Editing a nanobody against a KTSC domain-containing protein

The target is a KTSC domain-containing protein from Weissella, possibly just one domain of it.

Target sequence: MEWIPVVSSNLNAIYYDAADSTIYINFKNGTAYAYPNTSIELFNDLLSAPSKGQFHHLYIKHLPYRRIS

Starting nanobody, numbered sequentially along the chain rather than by an antibody scheme: QVQLVESGGGLVQAGGSLRLSCAASGNSLRRGLVGWYRQTPGSQRELVATINLYVANNAGNTNYVDSVKGRFTISGDNAKNTVYLQMSSLKPEDTAVYYCNLEKLDLRTGKPYDYWGQGTQVTVSS

Backbone model:
């Protein structure tokens, strides 16, 4: 898994796995989450967002997830 | 300038059905979080249902308050720039003004948008 570092107050790095259609988010507090059944379009918009924290809060936070660390 | 127009309200007998529509102009509902809220006189506006139009194929893209689960269905039609609330098995307790809400982020600036329609009255007679 090759994390993409991001500039954010809350997010540390993000990754998209096209094989399982899953967004992965690593947070600065050391936690990480997997969000299955998400598109690469959603991921690219997160990657490009001026505030990745606001984007996550509005669009991603309440989706089904697995904690992975 | 974004405008949301609700329609489809009216008077219906208990056990009946109505379909509310929320049509948007001035901006696309795509990539938005759209909600239906309702309000009775003297009470706060309460959430009924939401649809996250970023994640159309995700099973978790809709949410409902417990009191309407199994009776109401929220859905979107991108071609018509419209979100619907299909209400079935209506009860007198569902009587309220129903409002449509759009929350969205400007992808370029990150600025949040929060828009409301003017509401449509639903009255359920016993």
């Amino acid at each position: 898994m090759e994390w993409i570092p991001v500039v954010s107050s809350n997010l540390n790095a993000i990754y998209y796995d096209a094989a399982d259609s899953t967004i992965y988010i690593n947070f600065k507090n050391g936690t990480a989450y997997a969000y299955p059944n998400t598109s690469i379009e959603l991921f690219n918009d997160l990657l490009s967002a001026p505030s990745k924290g606001q984007f996550h809060h509005l669009y991603i936070k309440h989706l089904p997830y697995r904690r992975i660390s | 300038q974004v405008q949301l127009v609700e329609s489809g309200g009216g008077l219906v007998q208990a056990g009946g059905s109505l379909r509310l529509s929320c049509a948007a102009s001035g901006n696309s509902l795509r990539r938005g979080l759209v909600g239906w809220y309702r309000q009775t006189p003297g009470s706060q506006r309460e959430l009924v249902a939401t649809i996250n139009l970023y994640v159309a194929n995700n099973a978790g893209n809709t949410n409902y308050v417990d009191s309407v689960k199994g009776r109401f269905t929220i859905s979107g039609d991108n071609a018509k720039n419209t979100v619907y609330l299909q209400m079935s098995s209506l009860k007198p307790e569902d009587t309220a003004v129903y409002y449509c809400n759009l929350e969205k982020l400007d992808l370029r600036t990150g600025k949040p948008y929060d828009y409301w329609g003017q509401g449509t009255q639903v009255t359920v007679s016993s």

The structures and binding effects described here may be plausible, but all are computed and none has been measured.

Round 1. R31Y in CDR1, together with L105F in CDR3, is computed to be strongly unfavorable. In the starting design, the binder's R31 forms salt bridges with the target's helical residues E41 and D45. The binder's L105 lies against target residues Q54, F55, L58 and Y59, and both binder positions make a backbone hydrogen bond to Y59. The edited nanobody has no reliably predicted placement, so its contacts cannot be read. Tyrosine gives up the positive charge and phenylalanine adds bulk, and either could be responsible. The starting design remains the current lead.

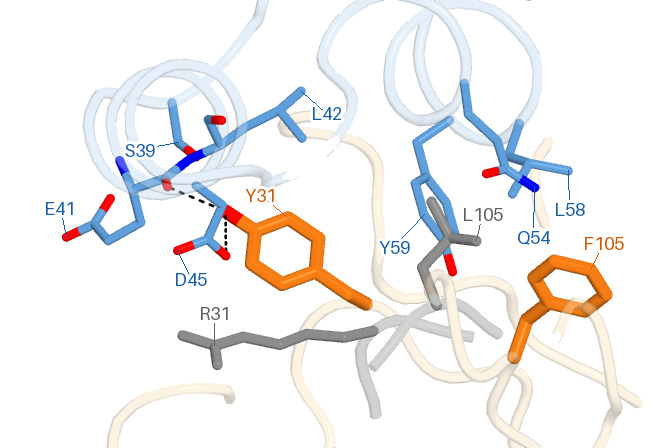
R31Y and L105F near target residues E41, D45, Q54, L58 and Y59, with old side chains in gray, new ones in orange and the target's residues in blue. In every panel, a dashed line is a polar contact in that particular model; the discussion ignores those that don't recur across predictions.

Round 2. The combination of R31Y, Y54R and L107V comes out far behind in the prediction. The binder's Y54, in CDR2, rests against target residues L42, D45, F55 and Y59 and hydrogen bonds to D45, while its L107, in CDR3, only grazes the target. After the edits, the nanobody's position on the target is uncertain. Arginine at 54 might in principle pair with the target's D45, but it lacks the ring that fits among the hydrophobic side chains, and the charge at 31 is gone too. The loss cannot be assigned to one edit, and none is kept.

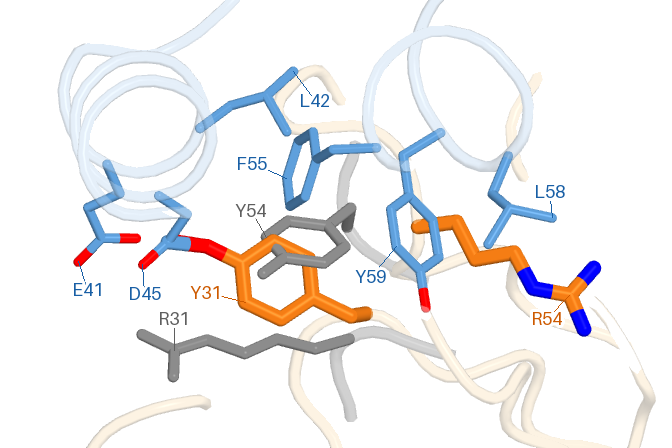
R31Y and Y54R, shown with target residues E41, L42, D45, F55, L58 and Y59.

Round 3. E103K, in CDR3, is computed to be favorable. The old glutamate and the new lysine both lie against the target's L58, a contact that the carbon portion of either side chain can supply. Elsewhere, the binder's A59 settles against the target's N37, and the binder's N58 loses its hydrogen bonds to the backbone of target residues P36 and N37. These shifts do not clearly explain the gain. Positive charge may better suit a surface carrying the target's E41 and D45, although the lysine forms no salt bridge. The K103 design becomes the current lead.

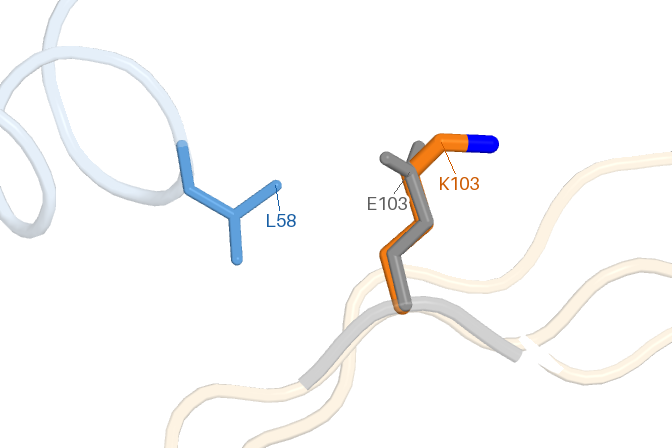
E103K beside the target's L58.

Round 4. With V55L in CDR2, the design comes out ahead in the prediction. Valine touches the target's L63, and leucine keeps that contact while also reaching the target's T38, both in loops. The binder's A59 loses its contact with the target's N37. Leucine is one carbon longer and still nonpolar, so it probably covers this patch more fully than valine can. L55 is carried forward.

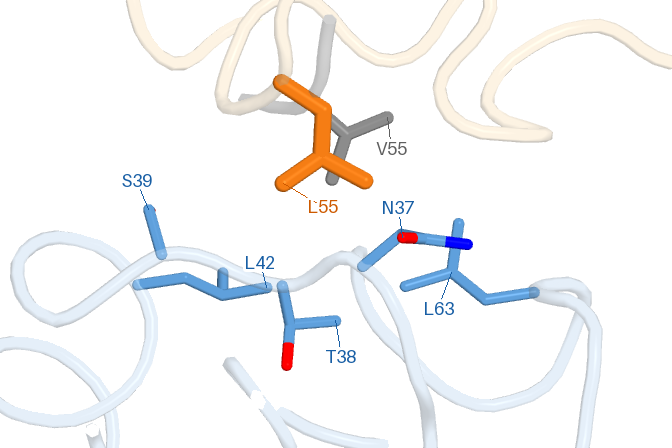
V55L among target residues N37, T38, S39, L42 and L63.

Round 5. The CDR3 edit L107F is computed to be highly unfavorable. In the current lead, the binder's L107 sits against the target's D45. Phenylalanine loses this contact and merely brushes the target's P50. The rigid ring seems unable to occupy the place that leucine takes beside the helix, so a larger hydrophobic residue here gives less contact. Leucine stays.

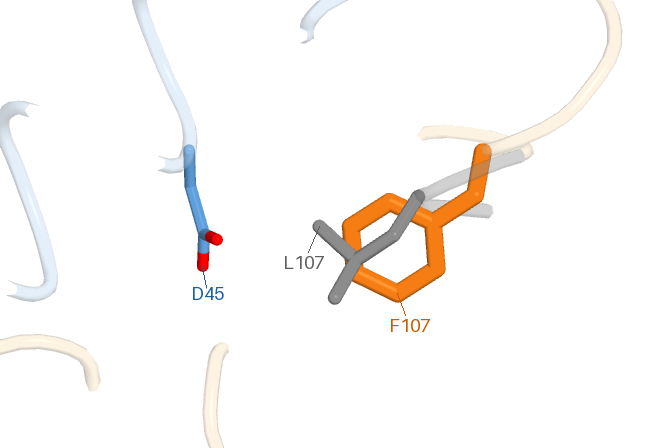
L107F near the target's D45.

Round 6. The neighboring CDR1 edits R31K and G32T together come out ahead in the prediction. Lysine does what arginine did: it lies along the target's E41, forms salt bridges with E41 and D45, and keeps the backbone hydrogen bond to the target's Y59. Threonine at 32, like glycine, makes only glancing contact with Y59. Since the contacts are unchanged, they do not account for the improvement. Replacing a flexible glycine could steady the loop, but neither edit is tested alone. Both enter the current lead.

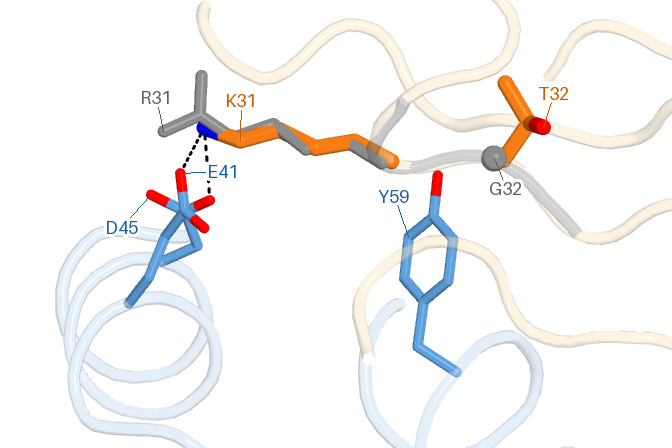
R31K and G32T with target residues E41, D45 and Y59.

Round 7. Pairing S28T in CDR1 with L105I in CDR3 leaves the prediction about level. Neither serine nor threonine at 28 has a lasting contact with the target. Isoleucine at 105 still meets target residues Q54, L58 and Y59 and keeps the backbone hydrogen bond to Y59, but it no longer touches the target's F55. The site appears to tolerate a differently branched aliphatic residue of the same size. The current lead is unchanged.

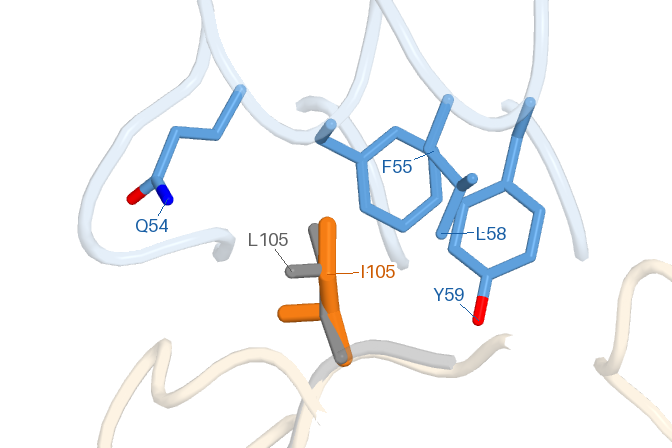
L105I against target residues Q54, F55, L58 and Y59.

Round 8. K31R and V34M in CDR1, combined with R108V in CDR3, are computed to be roughly neutral. Arginine at 31 reproduces lysine's contacts, including the salt bridges to the target's E41 and D45. Binder position 34 has no steady contact with the target as either residue, and position 108 only skims the target's P50 before and after. The result is consistent with either long, basic side chain serving at 31, although effects within the group could cancel. These edits are not adopted.

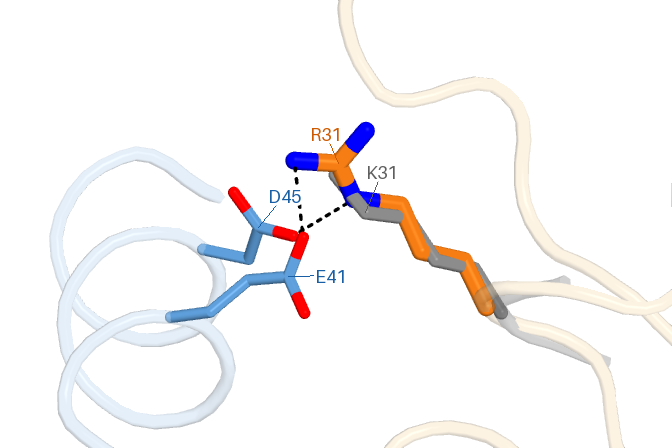
K31R facing the target's E41 and D45.

Round 9. L55D, in CDR2, comes out behind in the prediction. Aspartate gains a hydrogen bond to the target's S39 but gives up leucine's contact with the target's L63, and the binder's L107 also loses its contact with the target's D45. The new hydrogen bond apparently does not repay the lost packing, and a negative charge may be unwelcome near the target's E41. Together with round 4, this suggests that position 55 is best used for nonpolar contact. The current lead keeps L55.

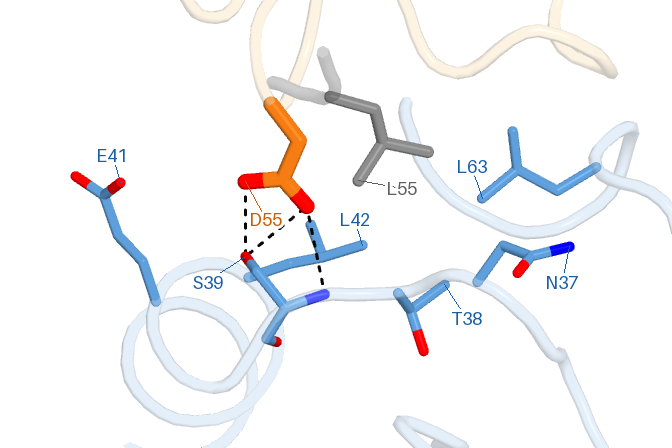
L55D with target residues N37, T38, S39, E41, L42 and L63.

Round 10. Made together, K31R, A56L and T109S are computed to be favorable. The basic residue at 31 keeps the same contacts, position 56 in CDR2 has no steady target contact before or after, and position 109 in CDR3 still only grazes the target's P50. The differences appear at other CDR2 residues. The binder's Y54 now also lies against the target's E41, its L55 reaches the target's L42, and its N58 regains a hydrogen bond to the backbone of the target's N37. The loop may be seated more closely, though no single edit can be credited. All three pass into the current lead.

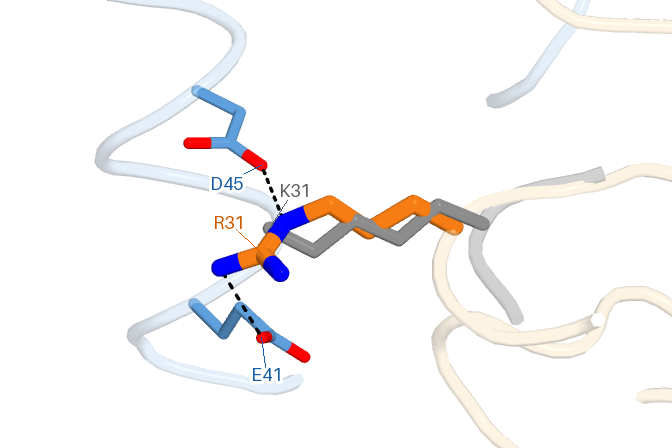
K31R alongside target residues E41 and D45.

Round 11. L107F, now made on the updated lead, comes out behind in the prediction. The loss is plain, though smaller than in round 5. This time the ring rests on the target's S48, but it again abandons leucine's contact with the target's D45. Seeing that contact disappear in two backgrounds strengthens the inference that leucine's shape suits the spot better. L107 is retained.

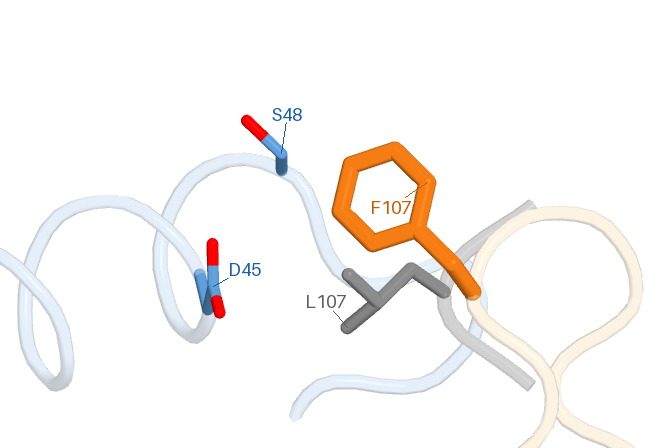
L107F with the target's D45 and S48.

Round 12. The set Y54L, L105R and G110T is computed to be very unfavorable. In the current lead, the binder's Y54 and L105 both press on the target's F55 and Y59, while its G110, in CDR3, lightly touches the target's P50 and Q54. No dependable binding arrangement emerges for the variant. Leucine at 54 has no hydroxyl to offer the target's D45, arginine at 105 brings charge to a largely hydrophobic site, and threonine may restrict the backbone at 110. Any of these could contribute, and the set is dropped.

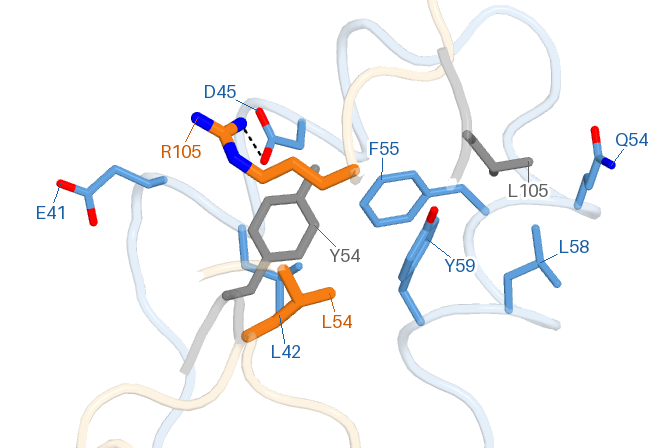
Y54L and L105R, shown with target residues E41, L42, D45, Q54, F55, L58 and Y59.

Round 13. Y54W with L105I falls far behind in the prediction. The variant cannot be placed on the target with confidence, so there are no new contacts to compare. Because L105I was tolerated in round 7, albeit in a different background, suspicion falls mainly on tryptophan. Its larger ring system may not fit among the target's E41, L42, F55 and Y59, and it cannot reproduce the geometry of tyrosine's hydrogen bond to the target's D45. Neither edit is kept.

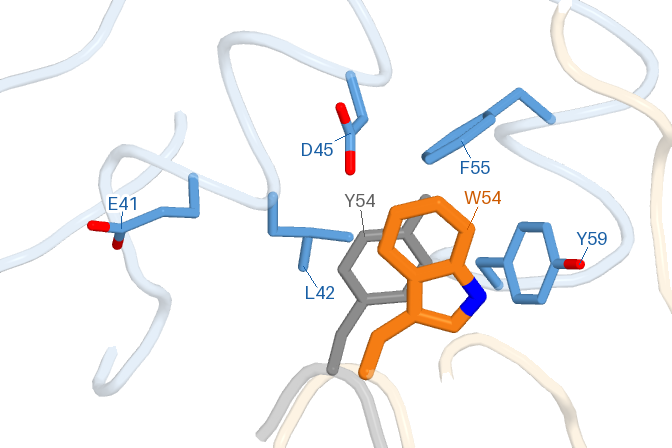
Y54W among target residues E41, L42, D45, F55 and Y59.

Round 14. At the CDR3 edge of the interface, S109I is computed to be unfavorable. Serine and isoleucine alike make only marginal contact with the target's P50, so the contacts offer no explanation. One possibility is that isoleucine leaves hydrophobic surface exposed without gaining any packing in return. The current lead keeps serine.

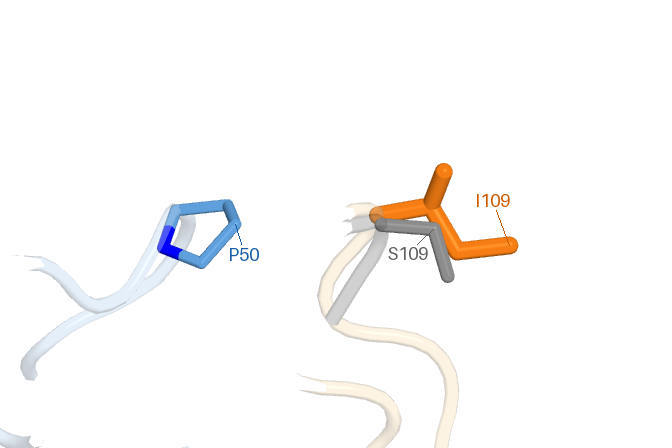
S109I near the target's P50.

Round 15. R31H puts the design far behind in the prediction. Histidine keeps the backbone hydrogen bond to the target's Y59 and makes a hydrogen bond to the target's E41, but the salt bridges to E41 and D45 are gone. The binder's Y54 also loses its contact with E41. Histidine is shorter than arginine or lysine and mostly uncharged at neutral pH. As a lone edit, this is the clearest evidence that position 31 needs reach and positive charge, and it fits the poor predictions for both variants containing R31Y. Arginine stays.

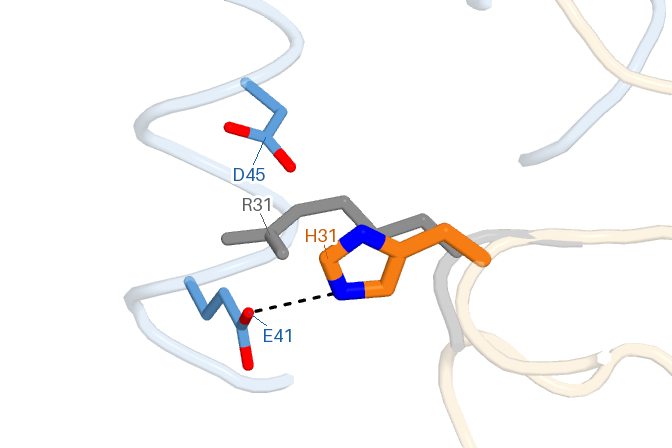
R31H opposite the target's E41 and D45.

Round 16. L33Y in CDR1 and N52W in CDR2 are together computed to be strongly unfavorable. In the current lead, the binder's L33 lies against the target's L58, and its N52 hydrogen bonds to the backbone of the target's Y59. With both replaced, the prediction gives no trustworthy placement. Large aromatic residues may crowd these close contacts, and tryptophan is unlikely to preserve asparagine's hydrogen bond, but the two effects cannot be separated. The pair is not adopted.

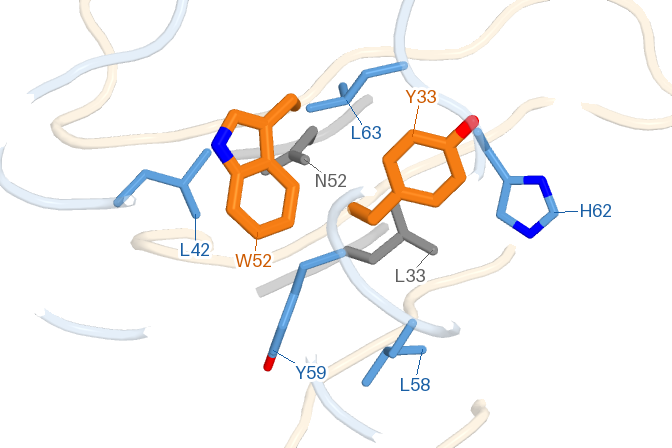
L33Y and N52W with target residues L42, L58, Y59, H62 and L63.

The best design overall is the lead from round 10. It differs from the start by G32T, V55L, A56L, E103K and T109S, with position 31 back at arginine. It comes out far ahead of the starting nanobody in the prediction, and its interface is modelled with confidence.

Final sequence: QVQLVESGGGLVQAGGSLRLSCAASGNSLRRTLVGWYRQTPGSQRELVATINLYLLNNAGNTNYVDSVKGRFTISGDNAKNTVYLQMSSLKPEDTAVYYCNLKKLDLRSGKPYDYWGQGTQVTVSS

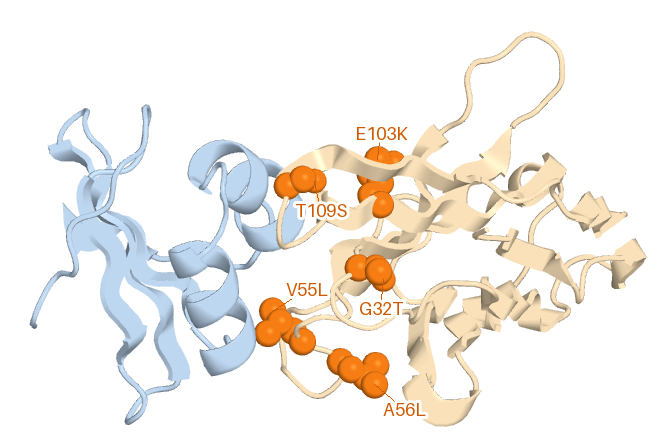
The whole final complex, with the target in pale blue, the binder in pale orange and the side chains that differ from the start as orange spheres.

Against this target, the predictions favor a binder that pairs with the acidic helix residues and packs closely on the hydrophobic surface beside them. Binder position 31 calls for arginine or lysine to reach the target's E41 and D45. Position 54 is best left as tyrosine, whose ring meets the target's L42, F55 and Y59 while it hydrogen bonds to D45, although its replacements were tried only in combination. Position 105 suits leucine, or apparently isoleucine, against the target's Q54, L58 and Y59.

Around this core, the predictions favor leucine at binder position 55 for the target's T38, L42 and L63, leucine at 107 beside the target's D45, and lysine over glutamate at 103 beside the target's L58. The binder's L33 and N52 are worth preserving, as are the backbone hydrogen bonds from positions 31 and 105 to the target's Y59. The changes to avoid are loss of the positive charge at 31, aspartate at 55, phenylalanine at 107 and isoleucine at 109. Larger aromatic residues at 33, 52, 54 and 105 also warrant caution, since every combination containing one is computed to be strongly unfavorable.